Client: The target is a bacterial IraD/Gp25-like domain-containing protein: MLALFAPPPEPLTIPKSHKLYLVPTTFGDEFDPDFAPQPSSLAELPDIEPWLKRFVVSLLEIWIGQRAPQQLSRWCHRAIYQELIRKIGSINTLPKVRNIYRCQPIEGVEEVTVTLRFGDRIRSLVIRFEGVDKRWLCTELFLI

The starting nanobody, numbered sequentially like the target, is: EVQLVESGGGLVQAGGSLRLSCVASGIIVRIAILAWYRQPPGNERDWVATIKGSRSNYADSVKGRFTVSRDNAKNTLYLQMNSLEPEDTATYYCWDVVRNIWGQGTLVTVSS

Computed backbone of the complex, before any changes:
Amino acid sequence: MLALFAPPPEPLTIPKSHKLYLVPTTFGDEFDPDFAPQPSSLAELPDIEPWLKRFVVSLLEIWIGQRAPQQLSRWCHRAIYQELIRKIGSINTLPKVRNIYRCQPIEGVEEVTVTLRFGDRIRSLVIRFEGVDKRWLCTELFLI
Amino acid sequence: EVQLVESGGGLVQAGGSLRLSCVASGIIVRIAILAWYRQPPGNERDWVATIKGSRSNYADSVKGRFTVSRDNAKNTLYLQMNSLEPEDTATYYCWDVVRNIWGQGTLVTVSS
Repeated sequence: MLALFAPPPEPLTIPKSHKLYLVPTTFGDEFDPDFAPQPSSLAELPDIEPWLKRFVVSLLEIWIGQRAPQQLSRWCHRAIYQELIRKIGSINTLPKVRNIYRCQPIEGVEEVTVTLRFGDRIRSLVIRFEGVDKRWLCTELFLI
Repeated sequence: EVQLVESGGGLVQAGGSLRLSCVASGIIVRIAILAWYRQPPGNERDWVATIKGSRSNYADSVKGRFTVSRDNAKNTLYLQMNSLEPEDTATYYCWDVVRNIWGQGTLVTVSS
């Protein structure tokens, strides 16, 4: 009787069929180049700017306890998703987004820093996205 | 077998108070992350409050007027609503944030 009478919060993106490949991280994963995961081409991926903005909003709503974390489960590496659940309730107001800084160390990888104003304090949200299986997957996530 | 059941809704005059209850089964209220949502007539659901451990977060529209709490012995979540306004008229839902399980709702009508 539960879900039929209570619509869920709006999902962030349309789910895609997924086959998860993990792009190597910066802390020393070694791969045989012949078997390394391949990024999706940029034409196969959603535009990063509008997706990033929706991801950040959804992330902050999850951290305040407003949004179900499952809405990001397909877009986060498993370790990141576990941390996301641990952090539910860790902020008590939604911060204002100040600036967004992006770089592409390689095609299909986006490293993002979002500066956030929590009242008097500025904190940085650091995110790594990797384009795999025609979607952006969050593989690193820190609030400093 | 997992269930959240809201009660305590009704008609109340503006300025009045009301306490909603959400009785859980198959969910341990002491350790769960639980929330209240509301759906005004003809509108989308709005987040009201979330409780995790000893911490509670509130939507700006209800801060200072509403208080979420729980009774672990009764396995029940509460929403104390004070200084009610007609804009608080809505069906109020209990929600398990992690399991994504909703109750059936309880209607609150605030008359002027």

Where does it sit?

Consultant: On two stretches of helix and loop, target I64 to Q70 and I85 to T93. Every structure and binding outcome here is computed, and none is measured.

Binder framework residues Y37 and T50 hydrogen-bond to the backbone of target Q66 and G65, respectively, with binder W47 and W95 packed along that stretch. In CDR2, K52 bonds to the backbone of target R86 and I88. In CDR3, the V98 backbone bonds to target Q70.

Client: What would you expect N57V/I101L to do to binding?

Consultant: Probably weaken it. Binder N57 hydrogen-bonds to the backbone of target I64 and I91, while binder I101 has no stable contact. The variant cannot be placed reliably, plausibly because valine's side chain cannot form those bonds. The starting design stays as the reference, our best so far.

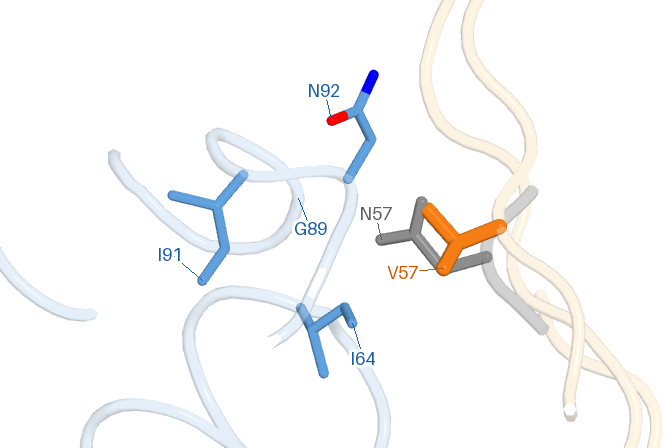
N57V near target I64, G89, I91 and N92, with the old side chain gray, the new one orange and target residues blue. Here and below, any dashes link polar atoms that lie close in one sampled model; the text counts only contacts that most of the models share.

Client: What does I33L/V97L do to binding?

Consultant: It is predicted to weaken it. Binder I33 rests against target I88, and binder V97 skims target G65, I88 and R67 to Q70. Leucine is also hydrophobic, so the lack of a convincing pose suggests a shape problem at either position.

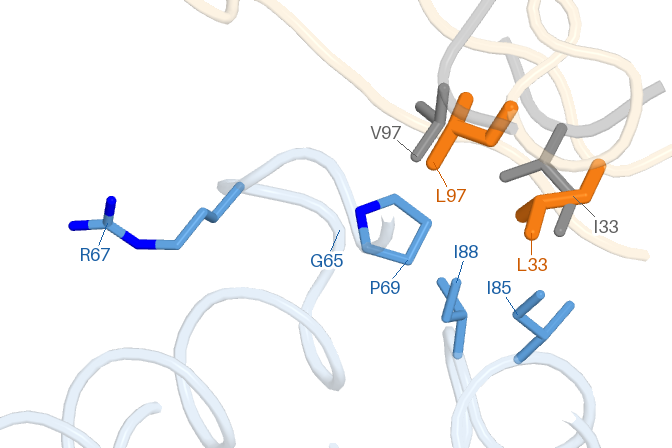
I33L/V97L beside target G65, R67, P69, I85 and I88.

Client: How's binding affected by I33T/R99E?

Consultant: It isn't, really, in the prediction, so the reference stands. Binder T33 only grazes target I88, while binder K52 gains a bond to the target I85 backbone, perhaps compensating. Binder position 99 brushes target Q70 with either charge.

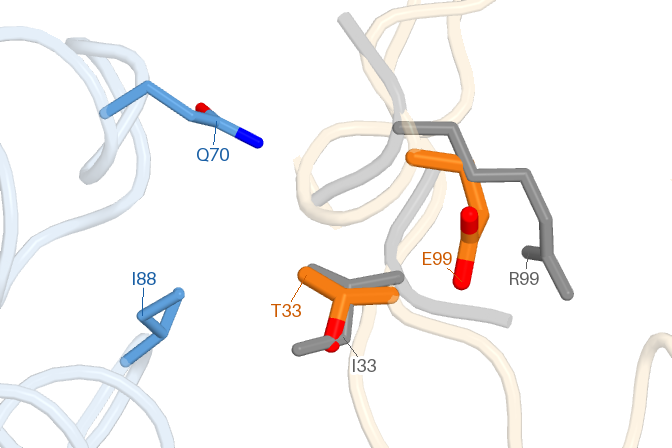
I33T/R99E with target Q70 and I88.

Client: Should I expect A32N/K52R/R99K to boost binding?

Consultant: No, expect a decline. Of the replaced binder residues, only K52 hydrogen-bonds to the target, but without a dependable pose the loss cannot be assigned to one substitution.

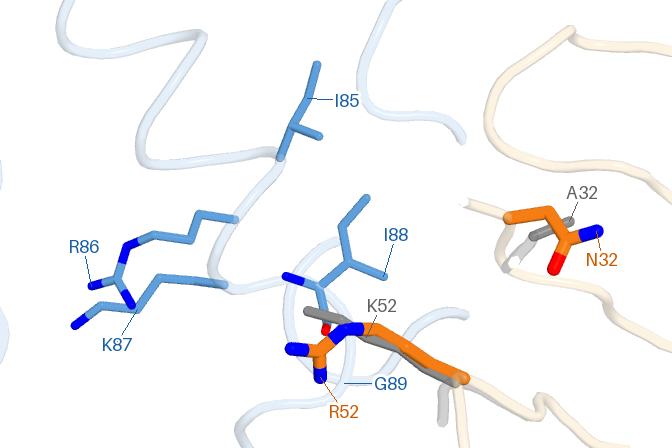
A32N/K52R overlaid on the reference pose, near target I85 to G89.

Client: Summarise the binding consequence of S56A/V98I/N100D.

Consultant: Enhanced predicted binding, making this the reference. Binder I98 keeps its backbone bond to target Q70 and now packs against target I85. Binder A56 and D100 make no lasting contact, so the larger hydrophobic side chain is a plausible cause, though it is not isolated.

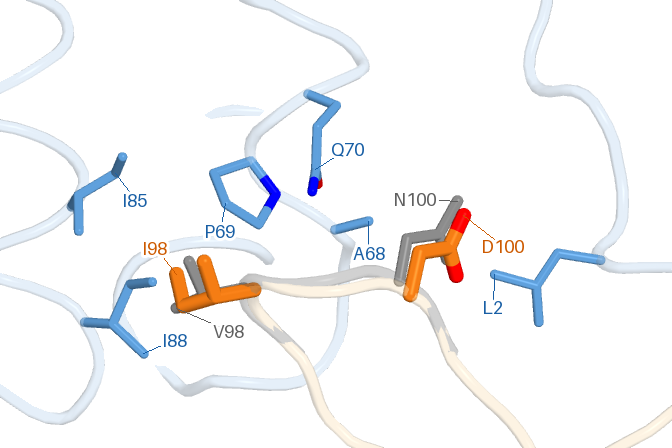
V98I/N100D among target A68, P69, Q70, I85 and I88.

Client: Does the K52R/R99K variant bind less or more avidly than the reference?

Consultant: More avidly, as modelled, and it becomes the reference. Binder R52 bonds to the backbone of target I85 as well as R86 and I88, probably because its broad guanidinium group can reach several carbonyls. Binder K99 still only brushes target Q70, while binder R45 and W102 gain packing against target L4. The pair's earlier decline may reflect A32N or the different background.

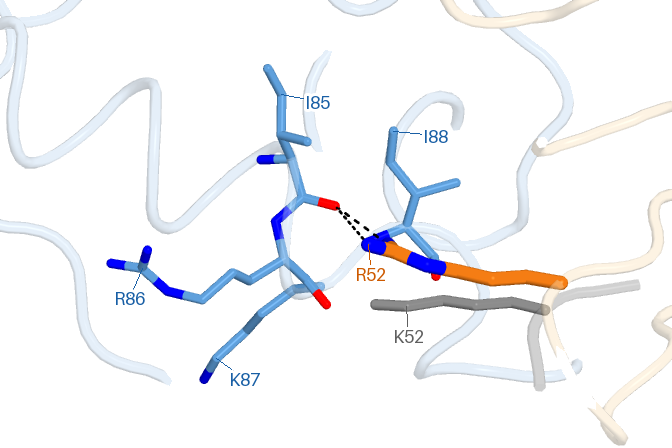
K52R beside target I85, R86, K87 and I88.

Client: What would you expect from I33L/R55Y/D100L?

Consultant: Probably much weaker binding, with no credible placement. Binder R55 bonds to the backbone of target G89 and S90 in the reference, which tyrosine may not reproduce. However, I33L also appears in an earlier weakened variant, and D100L puts a hydrophobic group where it has no steady target partner.

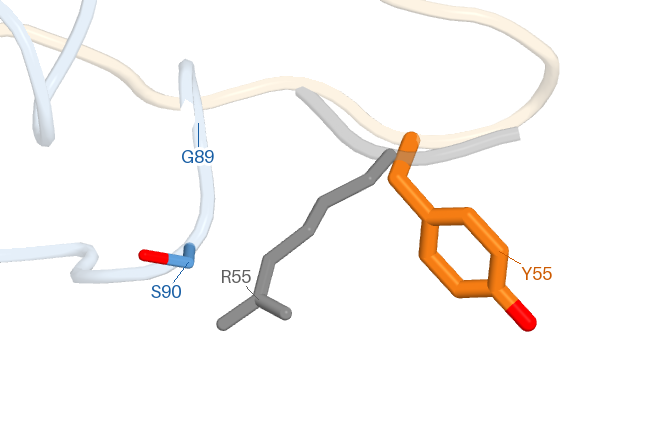
R55Y overlaid on the reference pose, near target G89 and S90.

Client: What does T50R/R52P do to binding?

Consultant: It greatly weakens predicted binding and leaves the pose uncertain. Binder T50 lies against target G65 and bonds to its backbone, where arginine may be too bulky. Proline at binder position 52 cannot donate any of arginine's hydrogen bonds.

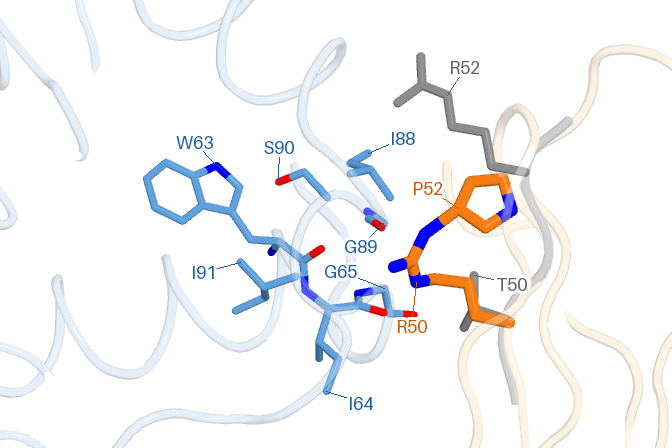
T50R/R52P overlaid on the reference pose, near target W63 to G65 and I88 to I91.

Client: How's binding affected by R52K/V97I?

Consultant: Negatively, by prediction. Binder K52 keeps the bonds to target R86 and I88 but loses I85, and binder W102 loses its packing on target L4. Binder I97 sits more firmly against target G65, apparently without compensating. This fits a preference for arginine at 52.

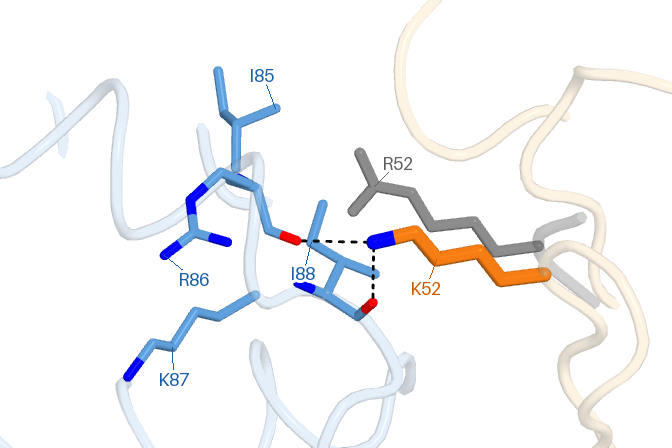
R52K beside target I85, R86, K87 and I88.

Client: Should I expect I28T/G53D to boost binding?

Consultant: Yes, a boost is predicted, and both substitutions carry forward. Neither binder position holds a target contact before or after, and binder R45 and W102 stop packing on target L4. The contacts do not explain this gain.

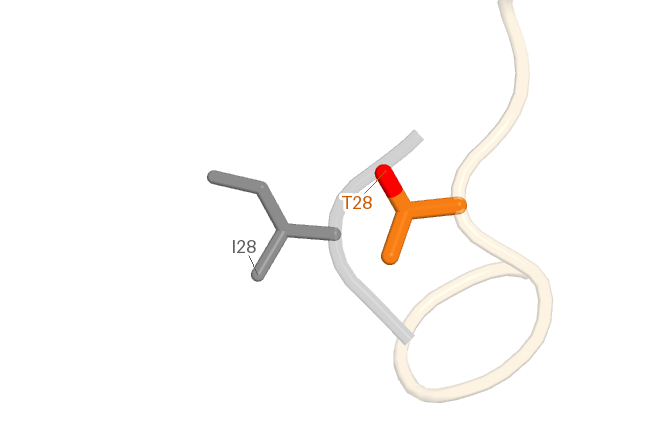
I28T, with no target residue close enough to draw.

Client: Summarise the binding consequence of R52F/R55Y.

Consultant: Sharply reduced predicted binding, with no trustworthy pose. Phenylalanine cannot supply binder R52's bonds to the target backbone. Binder R55 now only grazes target G89, so position 52 is the likelier cause.

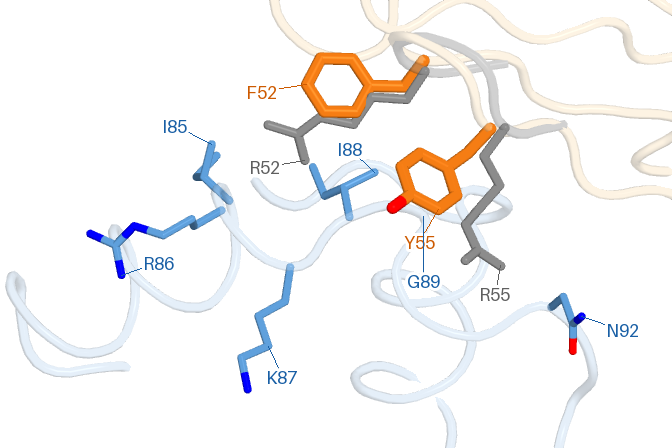
R52F/R55Y overlaid on the reference pose, near target I85 to G89 and N92.

Client: Does I33R/R55Q/N57V bind less or more avidly than the reference?

Consultant: Far less avidly, as modelled, and its placement is unresolved. Valine again removes the binder amide that bonds to target I64 and I91, while I33R brings a long, charged side chain toward hydrophobic target I88. Either could be costly.

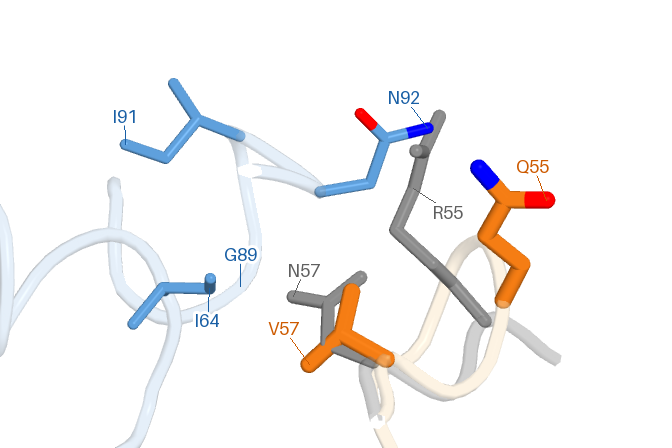
R55Q/N57V overlaid on the reference pose, near target I64, G89, I91 and N92.

Client: What would you expect R52N/R55Q/V97Y to do to binding?

Consultant: Probably weaken it greatly, and no clear pose emerges. Asparagine is likely too short to replace binder R52 along the target backbone, and tyrosine may crowd the surface that binder V97 skims.

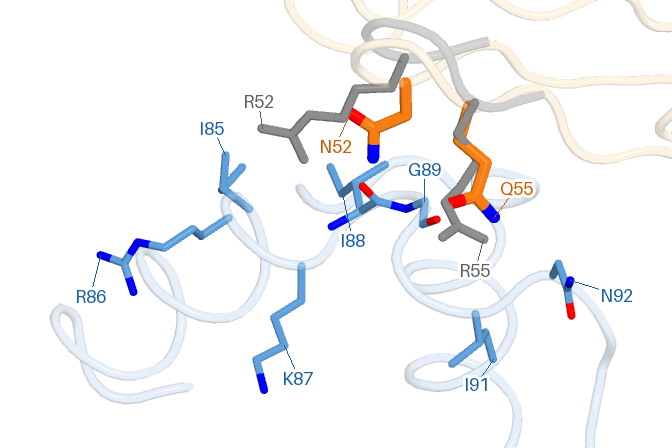
R52N/R55Q overlaid on the reference pose, near target I85 to G89, I91 and N92.

Client: What does A32N/R52K/R55P do to binding?

Consultant: It weakens computed binding. Binder K52 again misses the target I85 backbone, binder P55 loses the light touch on target G89, and binder N32 has no stable contact. The lost bond is a recurring suspect, though proline could also constrain the loop.

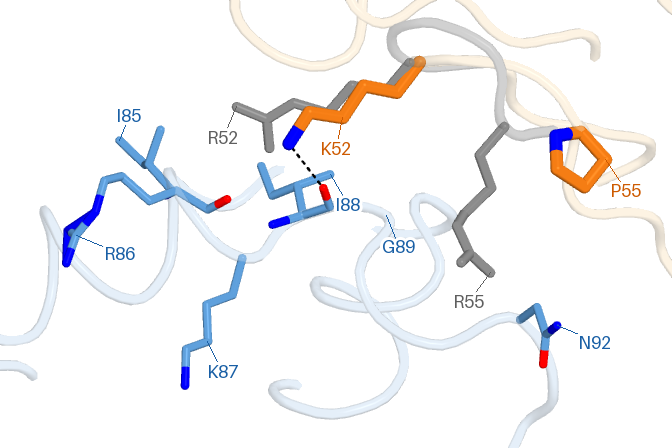
R52K/R55P beside target I85 to G89 and N92.

Client: How's binding affected by R55L/I98L?

Consultant: Negatively, in the model. Binder L98 keeps its contacts with target Q70 and I85 and adds P69. However, binder W95 loses its packing against target R67, and binder L55 loses touch with target G89. Those losses may outweigh the new packing.

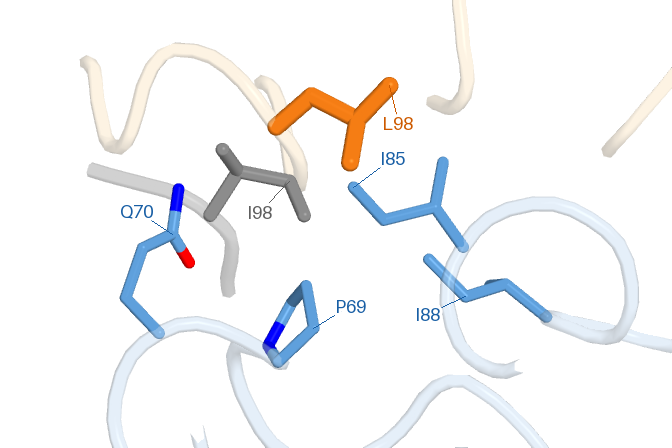
I98L among target P69, Q70, I85 and I88.

Client: Should I expect R30K/I31D/I33V to boost binding?

Consultant: Yes, expect a boost, and this becomes the reference. Binder positions 30 and 31 make no steady contact. The smaller binder V33 eases off target I88, while binder R52 and I98 now pack against it. Valine may make room for them, though its effect is not isolated.

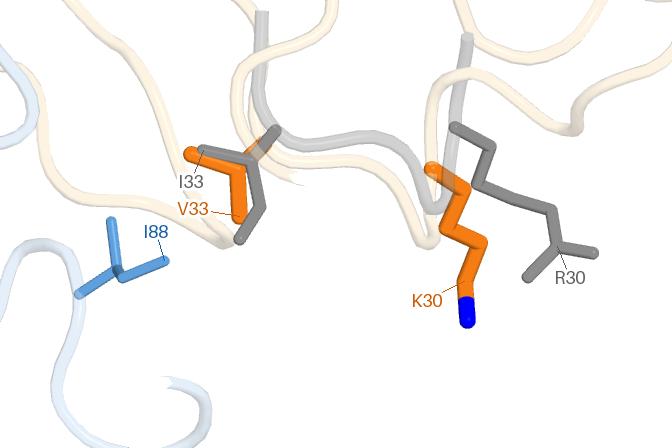
R30K/I33V with target I88.

Client: Summarise the binding consequence of D53G/V97A/D100N.

Consultant: Greatly reduced predicted binding, with a shifted pose. Binder A97 and V33 settle against target I88, and binder N100 against target Q70. Meanwhile, binder R52 loses its bond to target I85 and its packing on I88, and binder W95 comes off target Q66. Valine may act as a spacer, although removing the aspartates could also matter.

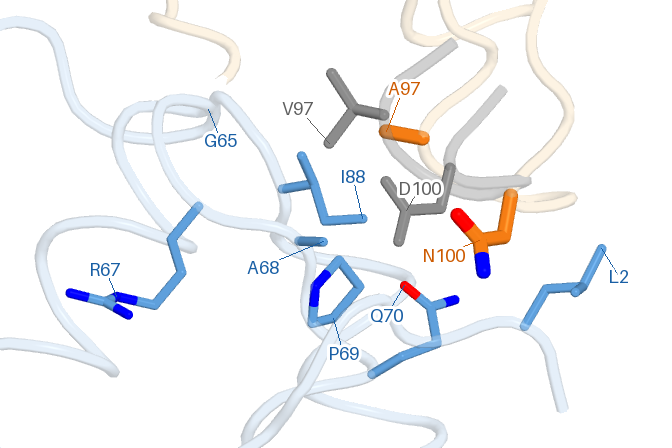
V97A/D100N among target G65, R67 to Q70 and I88.

Client: Which design is best overall?

Consultant: The one carrying I28T/R30K/I31D/I33V/K52R/G53D/S56A/V98I/R99K/N100D. It is predicted to bind far better than the start, with moderate confidence in its interface: EVQLVESGGGLVQAGGSLRLSCVASGITVKDAVLAWYRQPPGNERDWVATIRDSRANYADSVKGRFTVSRDNAKNTLYLQMNSLEPEDTATYYCWDVIKDIWGQGTLVTVSS

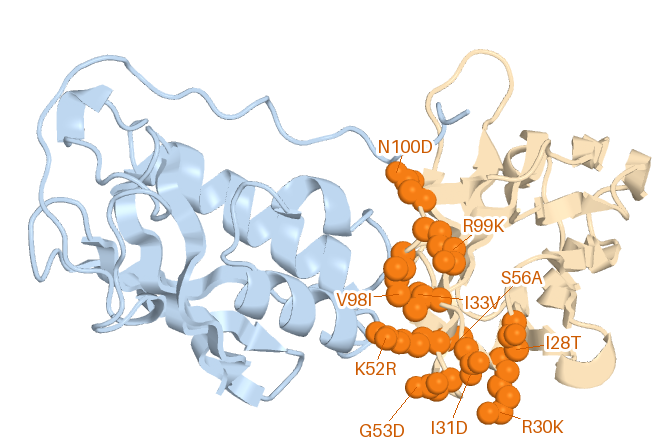
The final complex, with the target pale blue, the binder pale orange and side chains that differ from the start as orange spheres.

Client: What does this target want from a binder?

Consultant: The predictions favor hydrogen bonds to its backbone: binder R52 to target I85, R86 and I88, and binder N57 to target I64 and I91. The hydroxyl-bearing binder Y37 and T50 engage target Q66 and G65, flanked by aromatic binder W47 and W95, though of these four only T50 is varied.

They also favor compact, beta-branched side chains near target I88, with isoleucine at binder position 98 and valine at 33 and 97. They argue against replacing binder R52, R55 or N57, enlarging positions 33 or 50, or resizing 97. Because every variant combines substitutions, each single-position preference remains an inference.